Mutations at a nanobody's interface with a heavy metal transport/detoxification protein

The target, a heavy metal transport/detoxification protein from Planctomycetia: MSLLSRRSLLLAAAALTIAGLGSSVEARAESPAITYTTIQVKSMHCDACAKKIARKLYAIPGVVEVRADVPKNIAYVVPQKDKVLSPKQMWEAVEAAGFPVASLTGPTGTFQTKPR

The starting binder, a nanobody (VHH): QVQLVESGGGLVQAGGSLRLSCAASGFTDSIELMAWFRRAPGKEREFVAAIWWSDGMPFYTDSVKGRFTISRDHAKNTVSLQMNSLRPEDTAVYYCATHWRRPVDIFWGQGTRVTVSA

Here is the predicted structure of the unmutated complex.
Amino acid sequence: MSLLSRRSLLLAAAALTIAGLGSSVEARAESPAITYTTIQVKSMHCDACAKKIARKLYAIPGVVEVRADVPKNIAYVVPQKDKVLSPKQMWEAVEAAGFPVASLTGPTGTFQTKPR
Amino acid sequence: QVQLVESGGGLVQAGGSLRLSCAASGFTDSIELMAWFRRAPGKEREFVAAIWWSDGMPFYTDSVKGRFTISRDHAKNTVSLQMNSLRPEDTAVYYCATHWRRPVDIFWGQGTRVTVSA
């Protein structure tokens, strides 16, 4: 399907940062260039919601940037160079801000339920 | 482009105070958050304090609560960090950072050194 070929833009936006790795070719999962964490929040519909979430995430040691895409209900967490943030800590930080988490994807994996 | 200039660092005795300042220049009408981070010798850069630009609400890492106060001058696009009751553990290069409302990049200053002697 030619439309799917054009939709490889999604994969190109995240992907071609990993040279020489053969696993998960389209996803380029666990790539060295994917150092940030993406948190899908079930309901983050306003800037005030995003601010509450960001405040809790910044409290985690090693967090240097928190960004939000409010229309997409996504929070992005950028770690300090060479720091691997705890998925559990990030999940619990968003919950502590008052917002349930749908999923969390980072360098250590993808979680559909609160990481252990 | 936003440029950040820190000032106010120096040498101070334990128990003393310093006030850091950071002025943002360039296209600044989209600032969302201004923050201070620090990096001690041989350590990771860590969050210290931030302030939301729209409402001026501050927040702090636990180790500096009650000793440091972040404030903004909205008219001058300046953020300040009043550091009281300084400890040798506060010795670090302090960096100003800003988060752009349409974020592609974080912007960092070049840093200002704070040395707290025993």

The site has a helical part, carrying target Lys51, Ala54, Arg55 and Tyr58, and a strand part, with Val64 through Arg67, Tyr76 and Val78. Target loops add Tyr36, Gln80 and Lys83. The nanobody's CDR2 meets the helix and its CDR3 meets the Val64 strand. Its framework also takes part, with Phe37, Phe47 and Trp108 covering target Tyr58 and Val64, and Glu44 pairing with target Lys83.

Every structure and binding outcome here comes from computation rather than measurement. Numbering is sequential along each chain and follows no antibody scheme. Each step mutates the working design, meaning the best binder so far.

We begin with W52F in CDR2, where Trp52 rests against target Lys51. One would expect this variant to bind far more weakly than the starting design. It has no reliable modelled position on the target, so any explanation is an inference. Phenylalanine is still aromatic, but its smaller ring may cover too little of the long lysine side chain.

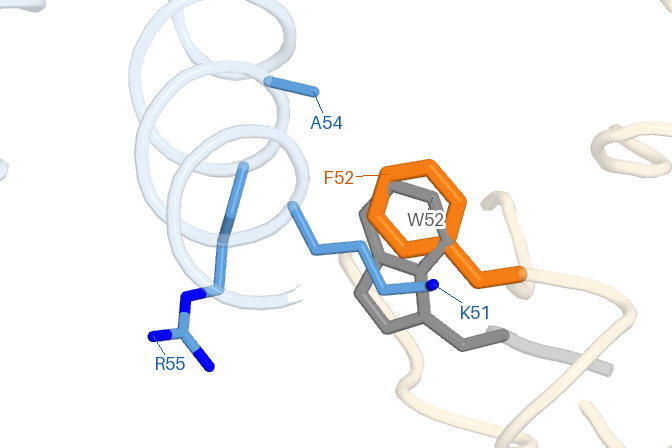
W52F, with the old side chain in gray, the new one in orange, and target Lys51, Ala54 and Arg55 in blue. Here and below, any dashes link polar atoms that lie close in one sampled model; the text follows the consensus of the predictions, so the two can differ.

F59E replaces a CDR2 ring that lies against target Arg55 and Tyr58. The change seems to hurt predicted binding badly, and no convincing complex emerges. Glutamate could in principle pair with the arginine, but this patch apparently needs a flat, nonpolar surface more than a complementary charge.

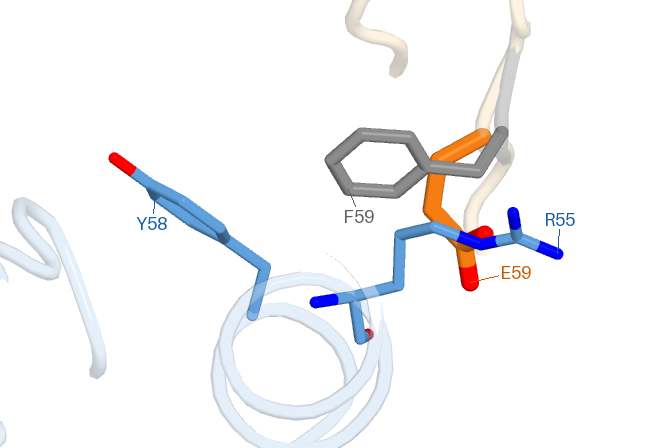
F59E beside target Arg55 and Tyr58.

In CDR3, V104E puts an acid in place of a valine that only grazes target Arg67. With this mutation, binding would probably be about the same, so the valine stays. The nanobody shifts and its Arg102 gains a backbone hydrogen bond to target Arg67, but Glu104 finds no lasting partner. Presumably there is little contact here to lose.

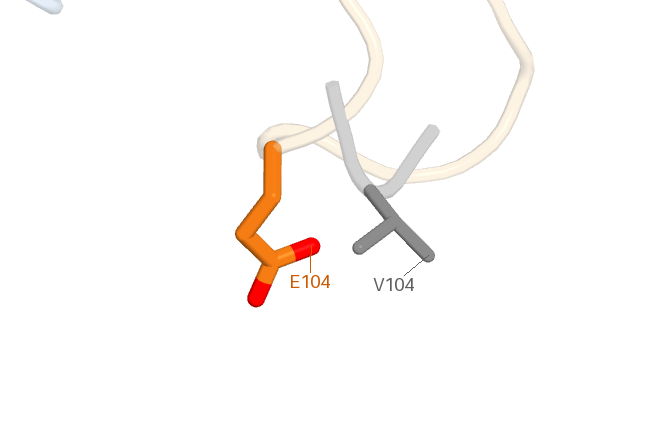
V104E, with no target residue near enough to be drawn.

Next door, P103E changes a proline that leans on target Arg67. One would expect the variant to bind about as tightly as the working design, and it is not kept. Glu103 only brushes the arginine, while the binder moves and its Trp100 makes a backbone hydrogen bond to that residue. Loss and gain may cancel, and placing an acid near an arginine does not guarantee a salt bridge.

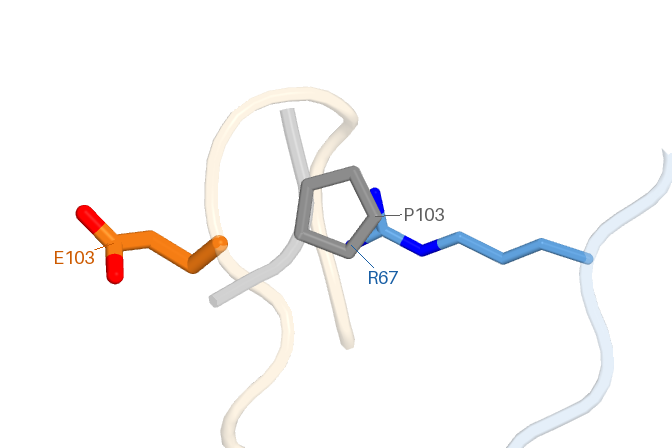
P103E beside target Arg67.

F59N tries a small, neutral amide where the phenylalanine meets target Arg55 and Tyr58. The mutation appears very damaging to predicted binding, leaving the nanobody without a dependable placement. Since asparagine is uncharged, the likely problem it shares with glutamate is the missing ring.

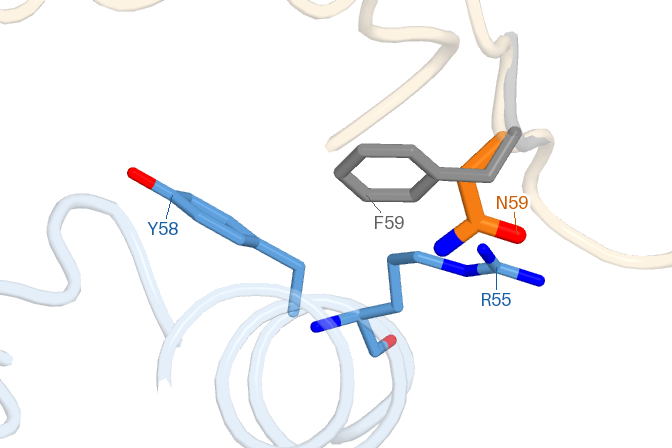
F59N with target Arg55 and Tyr58.

W52D exchanges the indole on target Lys51 for a short acid. If it were made, binding would probably be severely compromised. The model settles on no trustworthy arrangement, which suggests that an opposite charge cannot stand in for the broad surface of tryptophan.

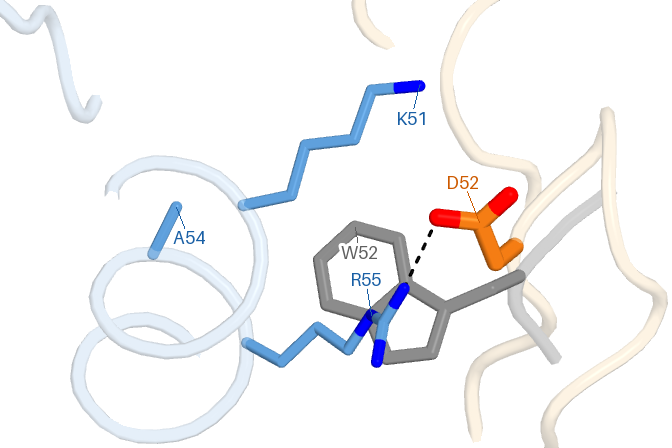
W52D with target Lys51, Ala54 and Arg55.

D55Y alters the CDR2 aspartate that forms a salt bridge with that same target lysine. One would expect much weaker binding than with the working design. The variant's position on the target is uncertain, but tyrosine cannot preserve the charge pair, and that loss is a plausible cause.

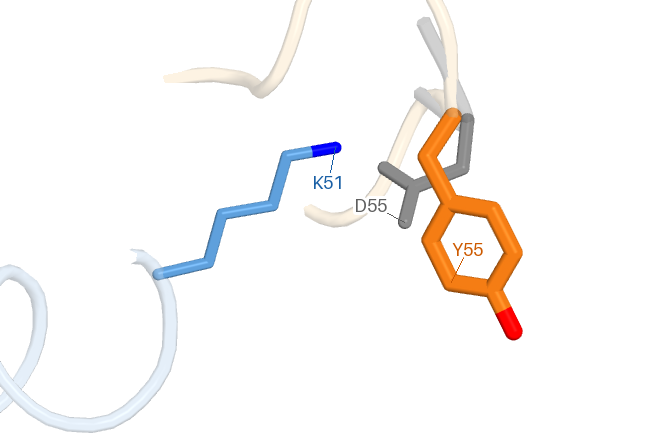
D55Y beside target Lys51.

W100G removes the side chain of a CDR3 tryptophan that makes no consistent contact with the target. The change seems to help predicted binding, and this variant becomes the working design. The nanobody repositions, with Gly100 making a backbone hydrogen bond to target Arg67. Trp100 makes such a bond in the P103E variant without a net benefit, so relief from bulk may matter as much as the bond.

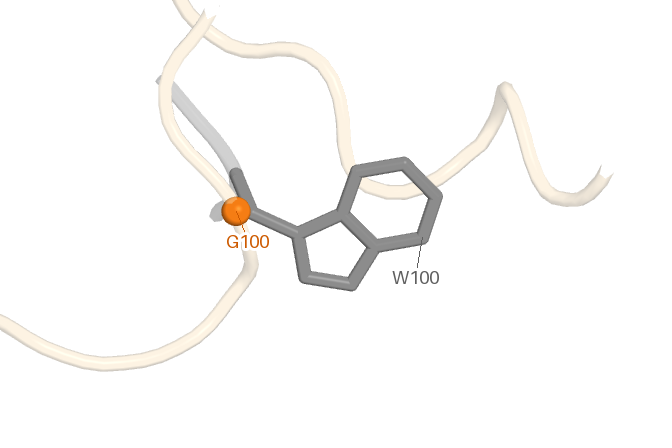
W100G, with no target residue within drawing range.

W52F is now tried with Gly100 in place, where Trp52 touches target Ala54 as well as Lys51. Binding would probably be greatly weakened, and the tryptophan is retained. Again the complex cannot be modelled with confidence. The apparent need for the larger ring survives the change in CDR3.

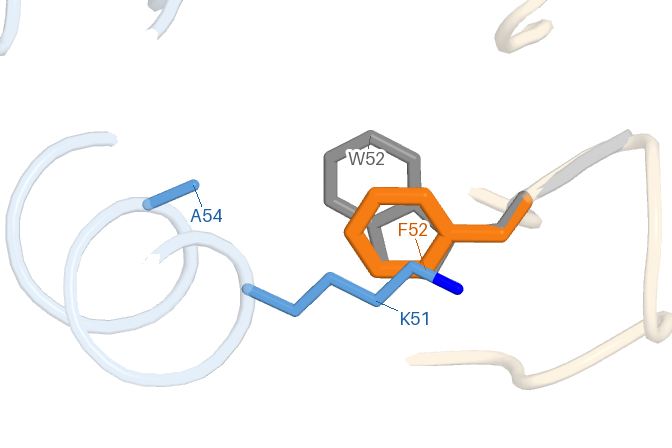
W52F beside target Lys51 and Ala54.

H99W enlarges a CDR3 histidine that now hydrogen bonds to target Tyr58 and lies against target Glu65 and Arg67. One would expect this variant to hold the target far less tightly than the working design. No clear binding mode results. Histidine sits between helix and strand, in a space that may be too small for an indole.

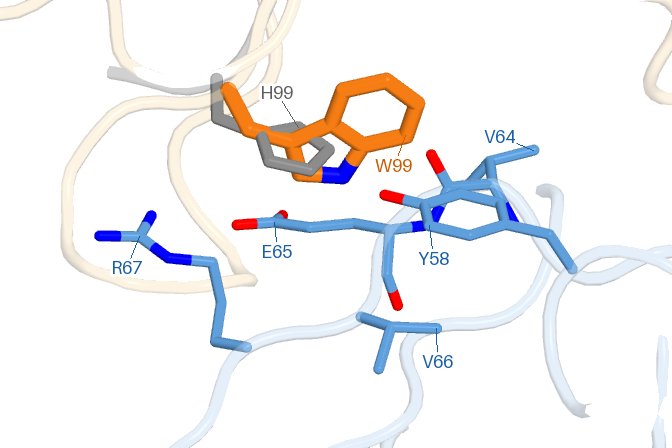
H99W among target Tyr58, Val64, Glu65, Val66 and Arg67.

V104F changes a valine that, in the working design, touches target Val78 and makes a backbone hydrogen bond to target Glu65. The mutation appears to improve predicted binding and is carried forward alongside W100G. Phe104 keeps those contacts and also reaches target Tyr36. Binder Arg45 loses its backbone hydrogen bond to target Gln80, and binder His99 its bond to target Tyr58, but the added nonpolar contact seems to outweigh them.

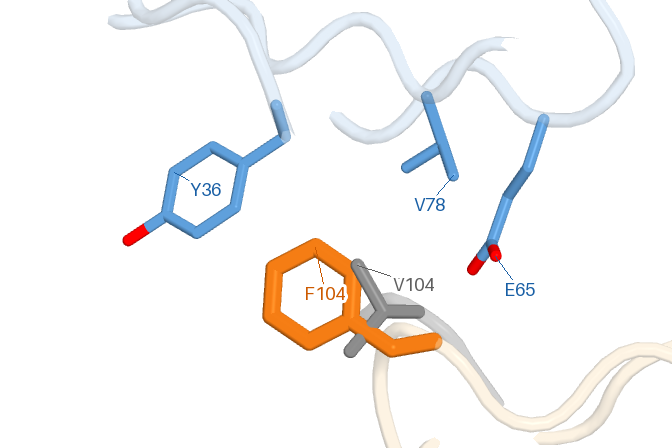
V104F with target Tyr36, Glu65 and Val78.

D55S puts a small hydroxyl side chain in place of the aspartate paired with target Lys51. If it were made, binding would probably suffer greatly. The variant cannot be placed reliably. With small serine faring poorly just as bulky tyrosine does, loss of the negative charge is a likelier explanation than crowding.

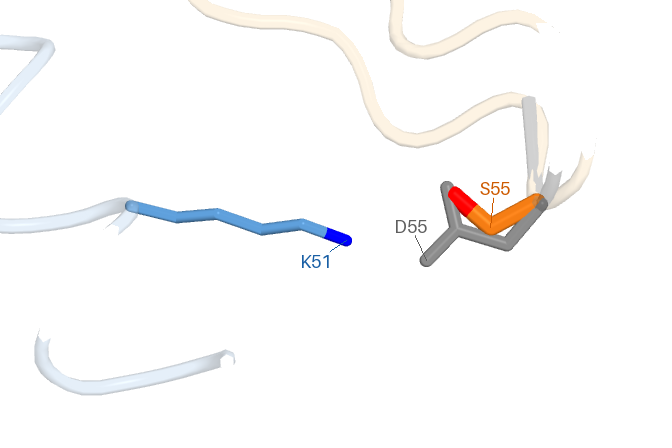
D55S beside target Lys51.

F107Y adds a hydroxyl to a CDR3 phenylalanine with no persistent target contact. One would expect binding about as tight as the working design's, and Phe107 stays. The tyrosine does not engage the target either, which probably explains the indifference.

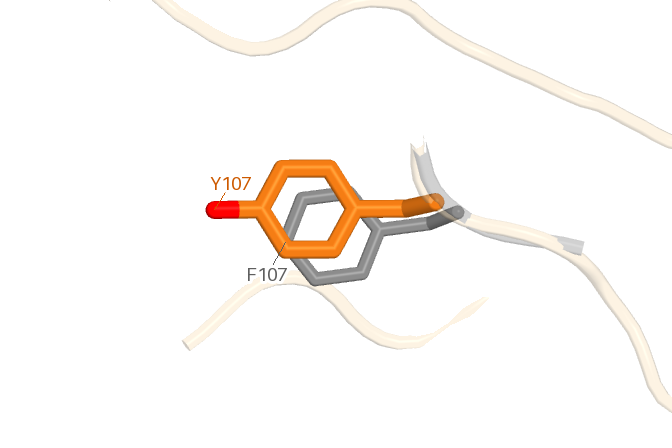
F107Y, with no target residue close enough to show.

F59Q offers a longer amide in place of the ring against target Arg55 and Tyr58. This change seems to cost a great deal of predicted binding, and it yields no well-defined complex. Glutamate, asparagine and glutamine all point to a need for nonpolar bulk here, though they do not tell us whether it must be aromatic.

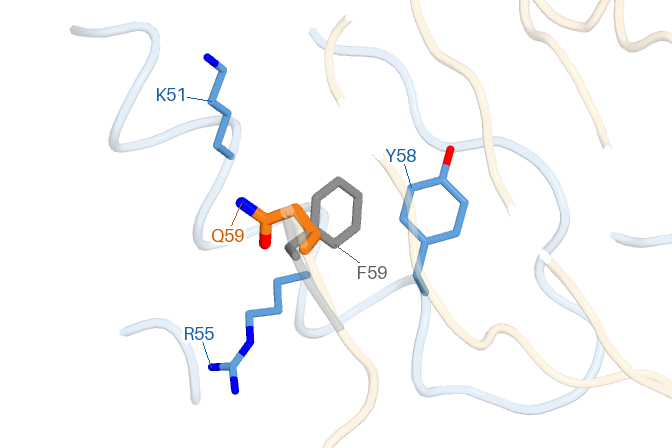
F59Q with target Lys51, Arg55 and Tyr58.

G100P puts a rigid residue where glycine makes its backbone hydrogen bond to target Arg67. Binding would probably be essentially untouched, so Gly100 remains. Proline preserves the bond as the nanobody shifts, and binder Phe104 picks up target Tyr76. That proline serves equally well suggests the earlier gain comes from removing tryptophan, more than from glycine's flexibility.

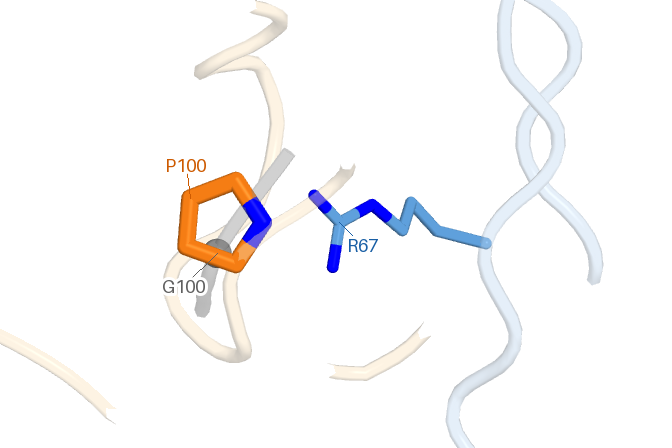
G100P beside target Arg67.

P103T replaces a proline that by now only skims target Glu65 and Arg67. One would expect this variant to bind more tightly, and it becomes the working design. The binder resettles, Thr103 makes a backbone hydrogen bond to target Arg67, and Phe104 extends its packing to target Arg67 and Tyr76. In exchange, binder His99 leaves that arginine, and backbone bonds from binder Arg102 to target Arg67 and from Phe104 to target Glu65 disappear. Threonine may let the loop fit the strands better. Glutamate brings no gain here in the starting design, so the benefit may depend on threonine itself or on the intervening mutations.

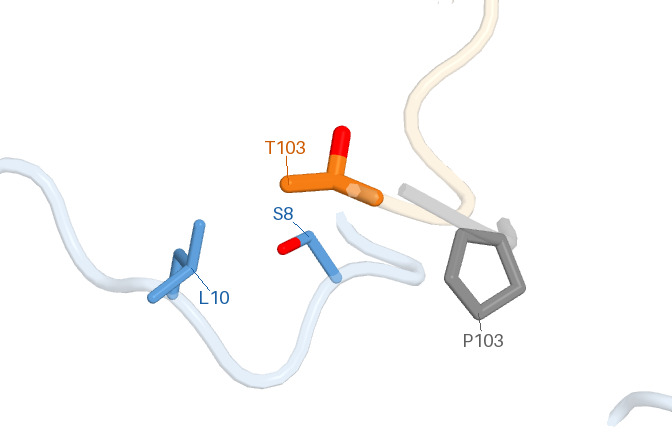
P103T, with target Ser8 and Leu10 drawn.

I106Q puts a polar side chain where a CDR3 isoleucine sits against target Val64. The change seems to hurt predicted binding severely and is not kept. Gln106 hydrogen bonds to the backbone of target Val64 and touches target Glu65, while binder His99 regains target Arg67. These additions apparently cannot repay the lost hydrophobic packing and the cost of taking an amide out of water.

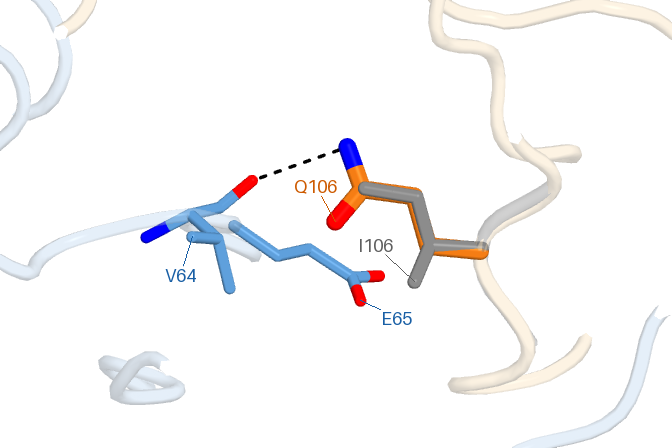
I106Q with target Val64 and Glu65.

The best design of the series carries W100G, P103T and V104F. Its interface is modelled with confidence, and it is predicted to bind far better than the start.

Its sequence is: QVQLVESGGGLVQAGGSLRLSCAASGFTDSIELMAWFRRAPGKEREFVAAIWWSDGMPFYTDSVKGRFTISRDHAKNTVSLQMNSLRPEDTAVYYCATHGRRTFDIFWGQGTRVTVSA

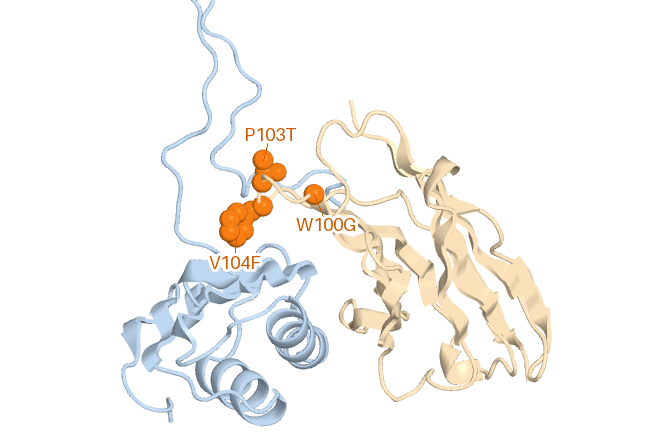
The final complex, with the target in pale blue, the binder in pale orange, and the changes W100G, P103T and V104F as orange spheres.

Against this target's helix, the predictions favor a binder with large rings and a well-placed acid: Trp52 on target Lys51 and Ala54, Phe59 on target Arg55 and Tyr58, and Asp55 paired with target Lys51. At target Val64 they favor a hydrophobic partner such as Ile106. Framework Phe37, Glu44, Phe47 and Trp108 also sit in the final interface, although no mutation tests them.

Along the strands, the predictions favor a CDR3 whose backbone can hydrogen bond to target Arg67, as it does at binder Gly100, Arg101 and Thr103. That goes with a compact residue at 100, threonine at 103, and an aromatic ring at 104 reaching target Tyr36, Arg67, Tyr76 and Val78. They argue against shrinking binder Trp52, neutralizing Asp55, enlarging His99 to tryptophan, or trading Phe59 or Ile106 for polar side chains, even where a new charge pair or hydrogen bond looks available.